# Design review: a minibinder against a bacterial TIGR04255 family protein

The site on this bacterial TIGR04255 family protein posed a mixed chemical problem. Aromatic and aliphatic side chains were spread across its strands, loops and helices, interspersed with backbone groups available for hydrogen bonding, histidines and a glutamate. A binder had to cover the nonpolar surface without leaving those polar groups cut off from water and unpaired.

Target sequence: MDQTQNKAREIDLVAEKAFEIQSNPGQRFSELVVRLFVECKFIQGHSVFWLSDKDEEAAERLVCHQGGGFRPYNSYTKRHHYLSEAKKVAKLFATTKSPEQDPFYKALNQVLNAQVSMKGQQLAVIDGSTSTVGGVLNYPVIVCSTFDGVYATDFLSHAEPTPLQENFQLEVQYAYANSAGSVRDEYFLIDIVEFAQLQSFSEALDRDAKSACMLLSRG

Starting binder, 64 residues: MTREEMLQQAIRNTAIVARPFGVASALFEDYQIDVEKVDDETFFLTIYDKDGNPSERYVNLEDL

Predicted starting complex, target first:
């Protein structure tokens, strides 16, 4: 479950890229922003991720709420990185270190805390670009220097874990207190990305952004 | 699967991880599962509940 109280944690990087929306007369928005919340980790020891079926309804709700409440459009939703690329996600994992010392648990809390603390601030990072931003797509990401020492197996399998070779996702229900003191419990997906495979991940996000721009250009 | 069945599966999976690596730890909801390998078949299992109370026992993988 959630870690007990830790000190407030800083995130390694918040990165943004703006995408131009093709304008038509009467269109409100000129830009879409992709925002990454990035923690970089060097893995020591071994981590084993247990793969289970993705909660596709929760993932779809997550995708539709990006950018301030997109209504589903068939091609954008179906092609979104969170919905199109993997049927299985990690929900649980074991490490050879205690959870308090484990870099994945630490990174998980850091990226999600950063994302929730910037929630509702769609225009904050683009302070000079008021009212023309049509949405902000947020992606929490943990970048590993290498997947050496990272393994996976199906949660229901009795087989020995095998080395992970491809980027994957961690599925999390994350409980937090918002600025008003209300407790929230929200669904998130976190991309776990090997540094050598960072380009292919970046290309997937570019496709999401372009698809969202097409949606916003039509109205 | 019931929540209890998922917990038992997570315990077994953690022991499978401890077999090649000697130790493994996992979080399942409010539970922490710690497994330490004693030999190829025998493991020392500690389960901490939500209040941090440990439950310790020796187990064989076949019994999990």

All structures and effects on binding described here were computational predictions, and none was measured.

In the starting model, the binder's first helix lay across target V48 and W50 and the loop running from F155 to E160. Its first strand made a backbone hydrogen bond with target T95 and reached L92, A94, P99 and Y105. Each mutant was compared with its parent, the best design at that point.

## The strand region and a nearby loop

The bottom line on E29M was poorer predicted binding. Binder E29 sat in a loop with no steady target contact, and the mutant could not be placed on the target with confidence. The contacts did not explain the loss, and E29 was kept.

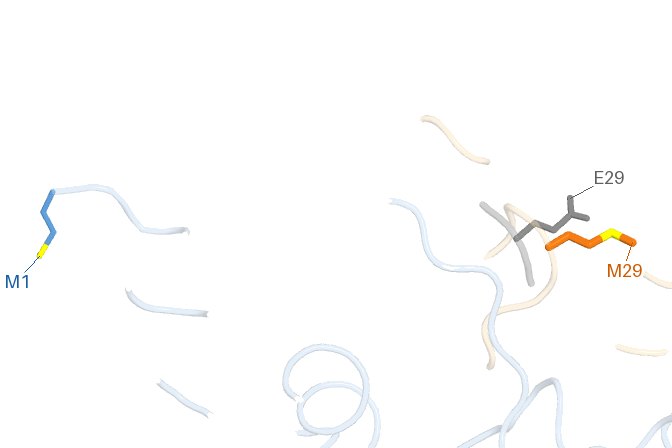
E29M is shown with target M1, with the old side chain in gray, the new one in orange and the target in blue. In every panel, a dashed line is a polar contact in that particular model; the text counts only contacts that most of the models share.

When S25A was applied, the hold on the target was predicted to weaken greatly. In the parent, S25 of the binder's first strand made the backbone hydrogen bond with target T95 and rested against P99. Alanine removes the hydroxyl but has the same backbone groups, so that bond offered no simple explanation. The mutant had no reliable bound model, and it was dropped.

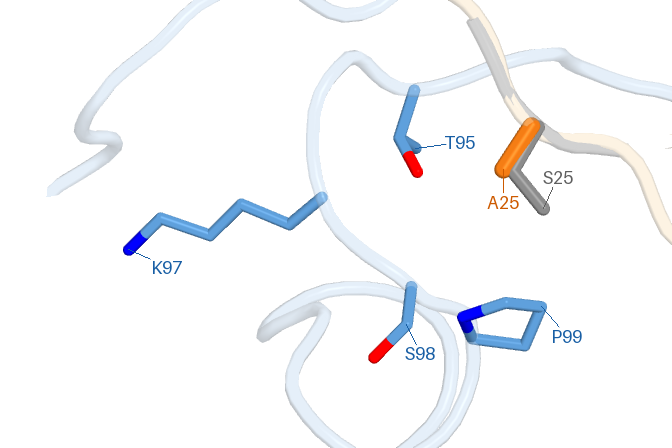
S25A is overlaid on the parent's pose, beside target T95, K97, S98 and P99.

Predicted binding after S25T was weaker. Threonine retains a hydroxyl and generally suits strands, yet this mutant's placement was also uncertain. Its smaller penalty relative to alanine might have reflected some value in the hydroxyl in this parent, though no contact established that. Serine stayed.

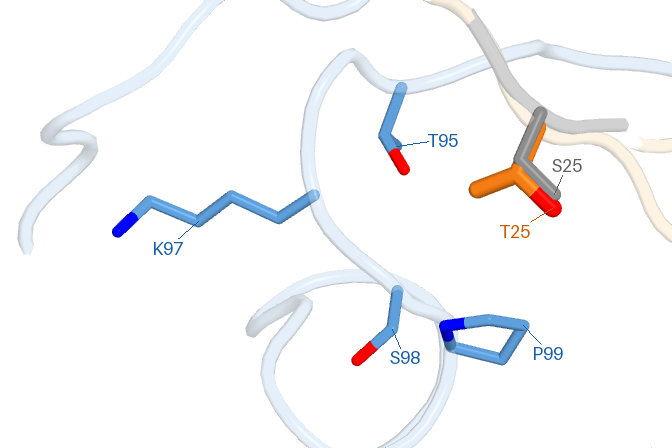
S25T is shown with target T95, K97, S98 and P99.

## Polar side chains facing target H158 and P99

The binding outlook for R12A was likely negative. On the binder's first helix, R12 had lain against target H158 and hydrogen-bonded to it. Alanine has neither the reach nor the polar group for that role, which plausibly accounted for the loss, although the mutant gave no dependable pose to check. R12 was retained.

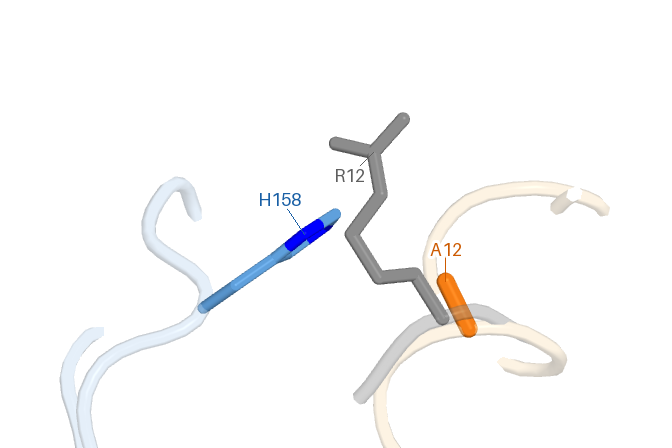
R12A is shown with target H158.

Next came Q32E, which sharply lowered predicted affinity relative to the parent. Q32, on the binder's second strand, had touched target P99. Glutamate is about the same size but negatively charged, so repulsion from neighboring target E100 was one possible cause. No convincing complex emerged to support that inference, and the starting design remained the parent.

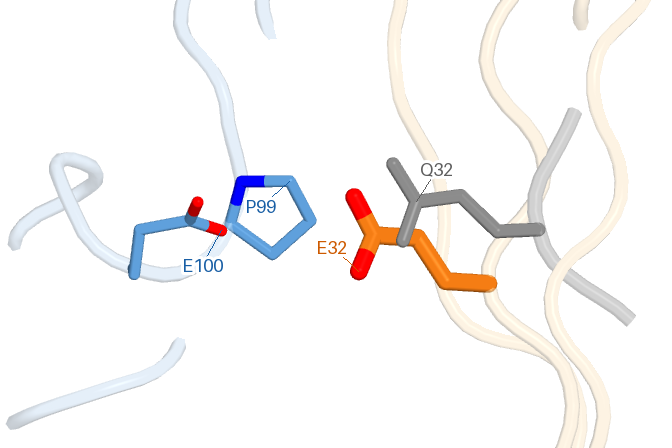
Q32E is shown beside target P99 and E100.

## The surface around target W50

For A26V, the computed verdict was improved binding. Alanine on the binder's first strand had contacted target W50 and A94. Valine kept those partners, while binder V17 on the helix gained contact with W50. A branched side chain that favors strands probably filled this nonpolar space more completely. A26V was carried forward.

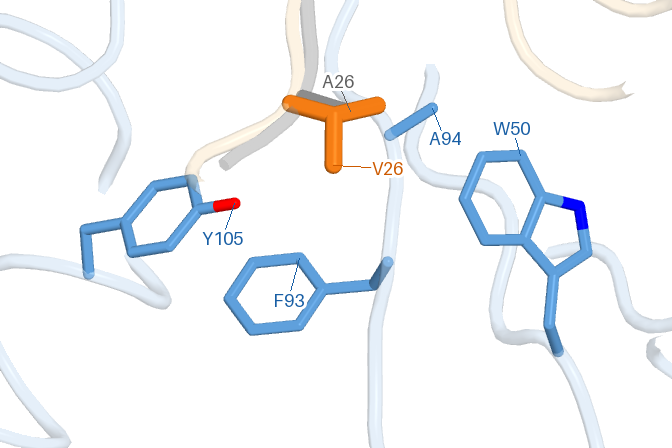
A26V is shown among target W50, F93, A94 and Y105.

With N13M applied to the new parent, association with the target was expected to weaken substantially. N13, on the binder's first helix, had sat against target W50 while hydrogen-bonding to the backbone of F155. A methionine side chain cannot replace that bond and needs more room. Either could have mattered, but the mutant's bound position was unresolved, and it was set aside.

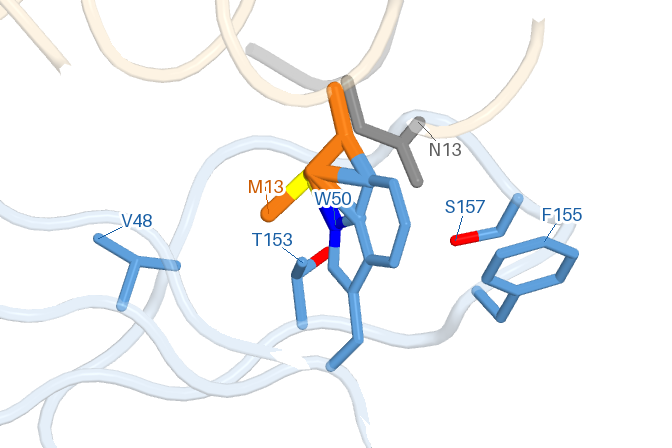
N13M is shown with target V48, W50, T153, F155 and S157.

Modelled binding after N13A was much weaker. Alanine touched target W50 and F155 but made no hydrogen bond, and binder Q9 also lost its bond to the F155 backbone. Binder F21 exchanged contact with target T96 for V48, and binder V26 reached target L92. Since both a larger and a smaller nonpolar residue fared badly, the asparagine amide probably helped anchor the helix to the target loop. N13 stayed.

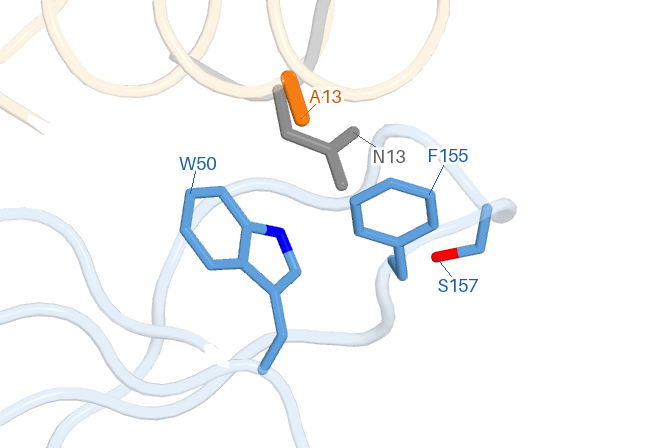
N13A is shown with target W50, F155 and S157.

## The helix along target Y151 to P161

For P20M, the predicted binding outlook was strongly positive. Proline in the binder's first helix had only grazed target E160, whereas methionine lay against Y151, E160 and P161. Its long, flexible side chain seemed well suited to the tyrosine and proline rings, and removing a proline may also have steadied the helix. The gain came even though binder I16 lost contact with target H158 and binder V17 with target W50. P20M joined A26V in the parent.

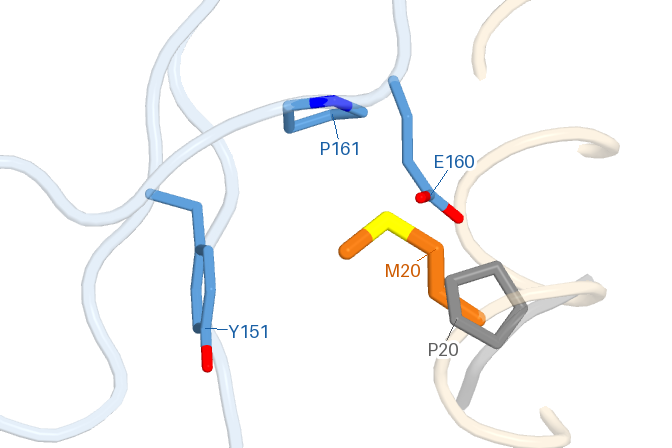
P20M is shown with target Y151, E160 and P161.

Next came A10V, which raised computed affinity over that parent. Alanine on the binder's first helix had scarcely reached target W50 and F155. Valine packed against F155, suggesting that its extra methyl groups closed a gap beside the aromatic ring. That apparently outweighed valine's lower preference for helices, and A10V was carried forward.

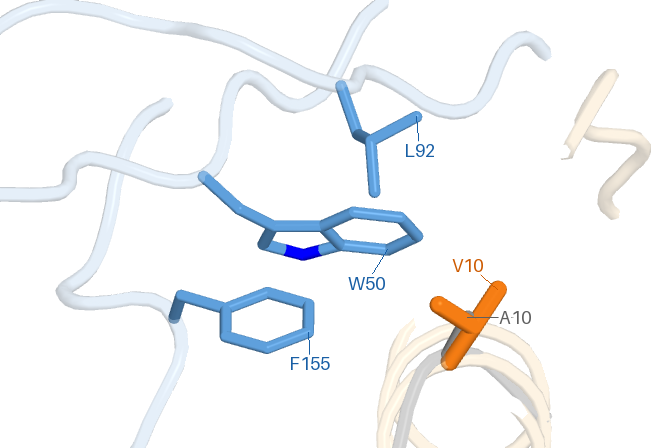
A10V is shown with target W50, L92 and F155.

The bottom line on Q9L was essentially unaffected binding in the prediction. Q9, on the same helix, had hydrogen-bonded to the target F155 backbone and contacted F155 and L156. Leucine gave up that bond and rested against F155 and H158. Binder N13 gained a hydrogen bond to target H158 as binder R12 lost its own, and binder M1 left target L156. These exchanges may have roughly cancelled, and the parent kept Q9.

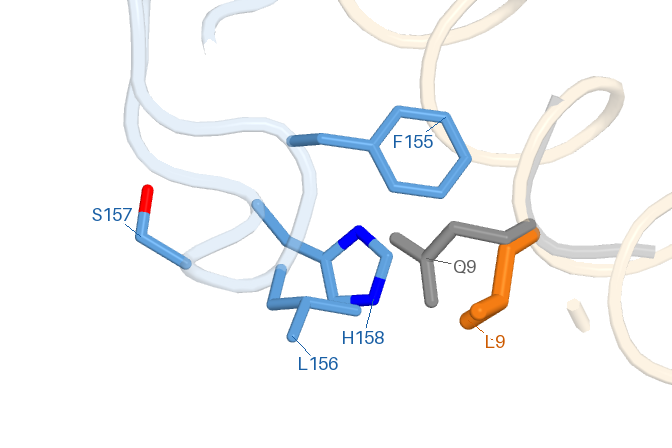
Q9L is shown with target F155, L156, S157 and H158.

## Across the target's strands

When S25F was applied, the hold on the target was predicted to persist about unchanged. Phenylalanine preserved the binder strand's backbone bond to target T95 and its contact with P99, and also spread over T96, K97 and S98. The wider coverage brought no clear benefit, so serine stayed. A hydroxyl was evidently unnecessary in this model, but alanine and threonine had been tried in an earlier parent, which prevented a clean comparison of side chains.

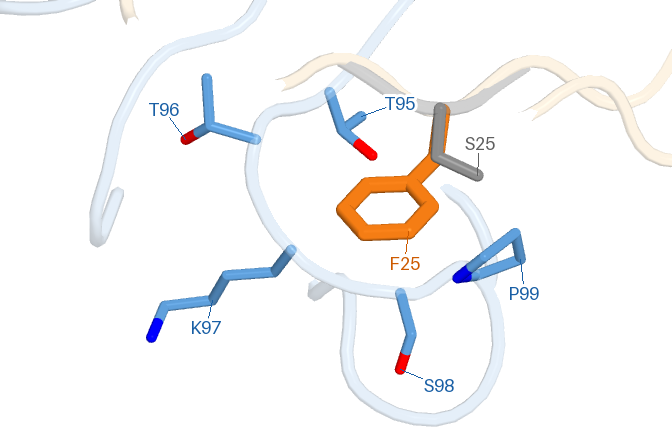
S25F is shown along target T95, T96, K97, S98 and P99.

Binding after V17E was computed to be weaker. V17, on the binder's first helix, had met target V48 and A94. Glutamate kept V48, lost A94, and both contacted and hydrogen-bonded to W50. Elsewhere, binder V10 reached target W50, binder I16 touched target E160 and binder R19 formed a salt bridge with it, while binder F21 lost target T96. The cost of placing a charge in nonpolar surroundings probably exceeded the value of the added contacts. V17 was retained.

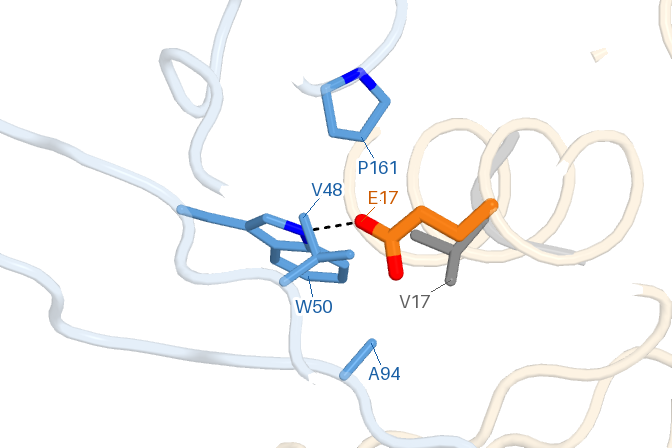
V17E is shown with target V48, W50, A94 and P161.

The binding outlook for L27V was likely neutral. Like leucine, valine on the binder's first strand contacted target P99 and Y105 and hydrogen-bonded to Y105 through its backbone, so the shorter side chain appeared sufficient. Binder R12 lost its hydrogen bond to target H158, again without a clear net penalty. The parent kept L27.

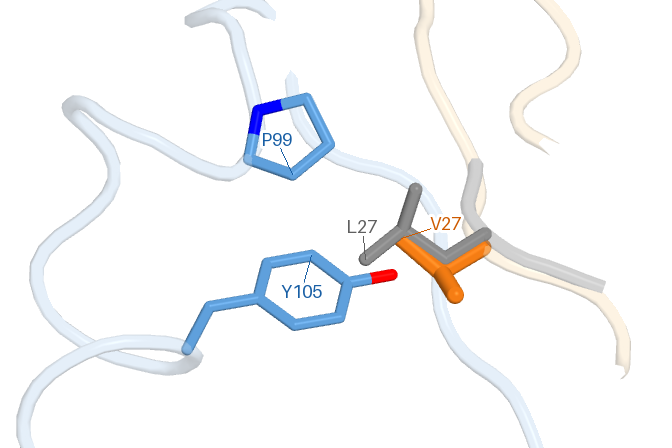
L27V is shown with target P99 and Y105.

Next came V26P, which lowered expected affinity relative to the parent. Valine on the binder's first strand had touched target W50 and A94, and proline retained only W50. Binder L27 gained packing and a backbone hydrogen bond with target F93 but lost P99. Binder V17 also lost target A94, and binder M1 lost target L156. Proline's constrained backbone may have shifted the strand and loosened the fit around A94. The mutation was not kept.

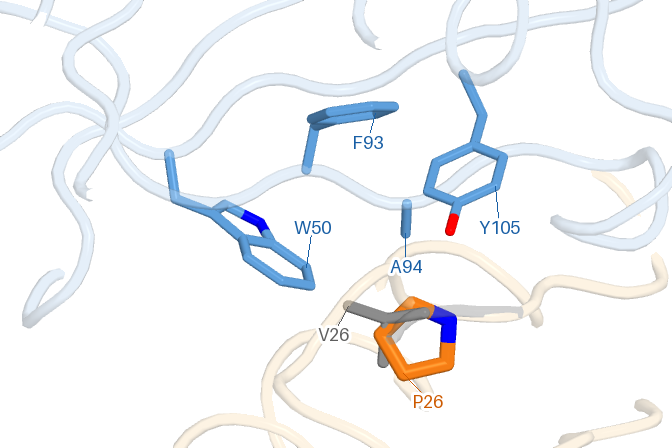
V26P is shown among target W50, F93, A94 and Y105.

## The whole interface

The best design combined A10V, P20M and A26V. It was predicted to bind far better than the starting design, and its interface was modelled with confidence.

Final binder sequence: MTREEMLQQVIRNTAIVARMFGVASVLFEDYQIDVEKVDDETFFLTIYDKDGNPSERYVNLEDL

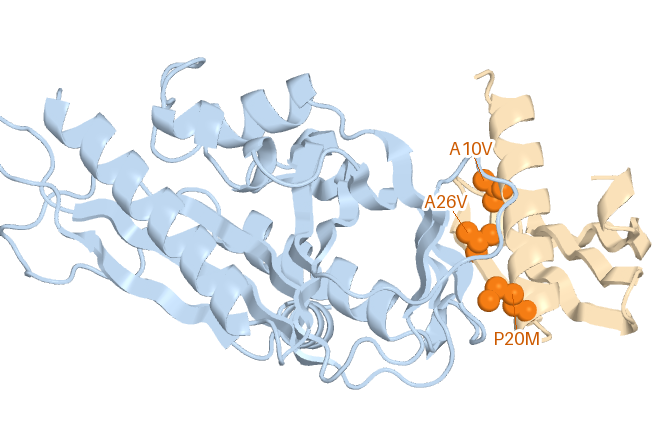
The final complex is shown with the target in pale blue, the binder in pale orange and the side chains that differ from the start as orange spheres.

The predictions favored larger nonpolar side chains at selected positions facing the target's aromatic rings. Methionine at binder position 20, against target Y151, E160 and P161, gave the largest gain. Valine at position 10 against target F155, and at position 26 against target W50 and A94, also helped. Wider coverage alone was not enough, as S25F suggested.

Among the binder's polar residues, the predictions strongly favored asparagine at position 13, bonded to the target F155 backbone, and neutral glutamine over glutamate at position 32. Arginine was preferred to alanine at position 12, although its hydrogen bond to target H158 appeared dispensable in later mutants. Position 9 tolerated leucine, and position 27 accepted either leucine or valine. Serine remained a sound choice at position 25, where the backbone paired with target T95. Binder M1, M6, F21, V23 and F28 also lined the final interface, but their importance was untested.

The changes to avoid, on these predictions, were glutamate at binder position 17 or 32, proline at 26, alanine at 12, nonpolar replacements for N13, and alanine or threonine at 25. The favored binder kept its hydrogen bonds to the target's backbone and met the surface around target V48, W50, A94, Y151 and F155 with closely fitting, uncharged side chains.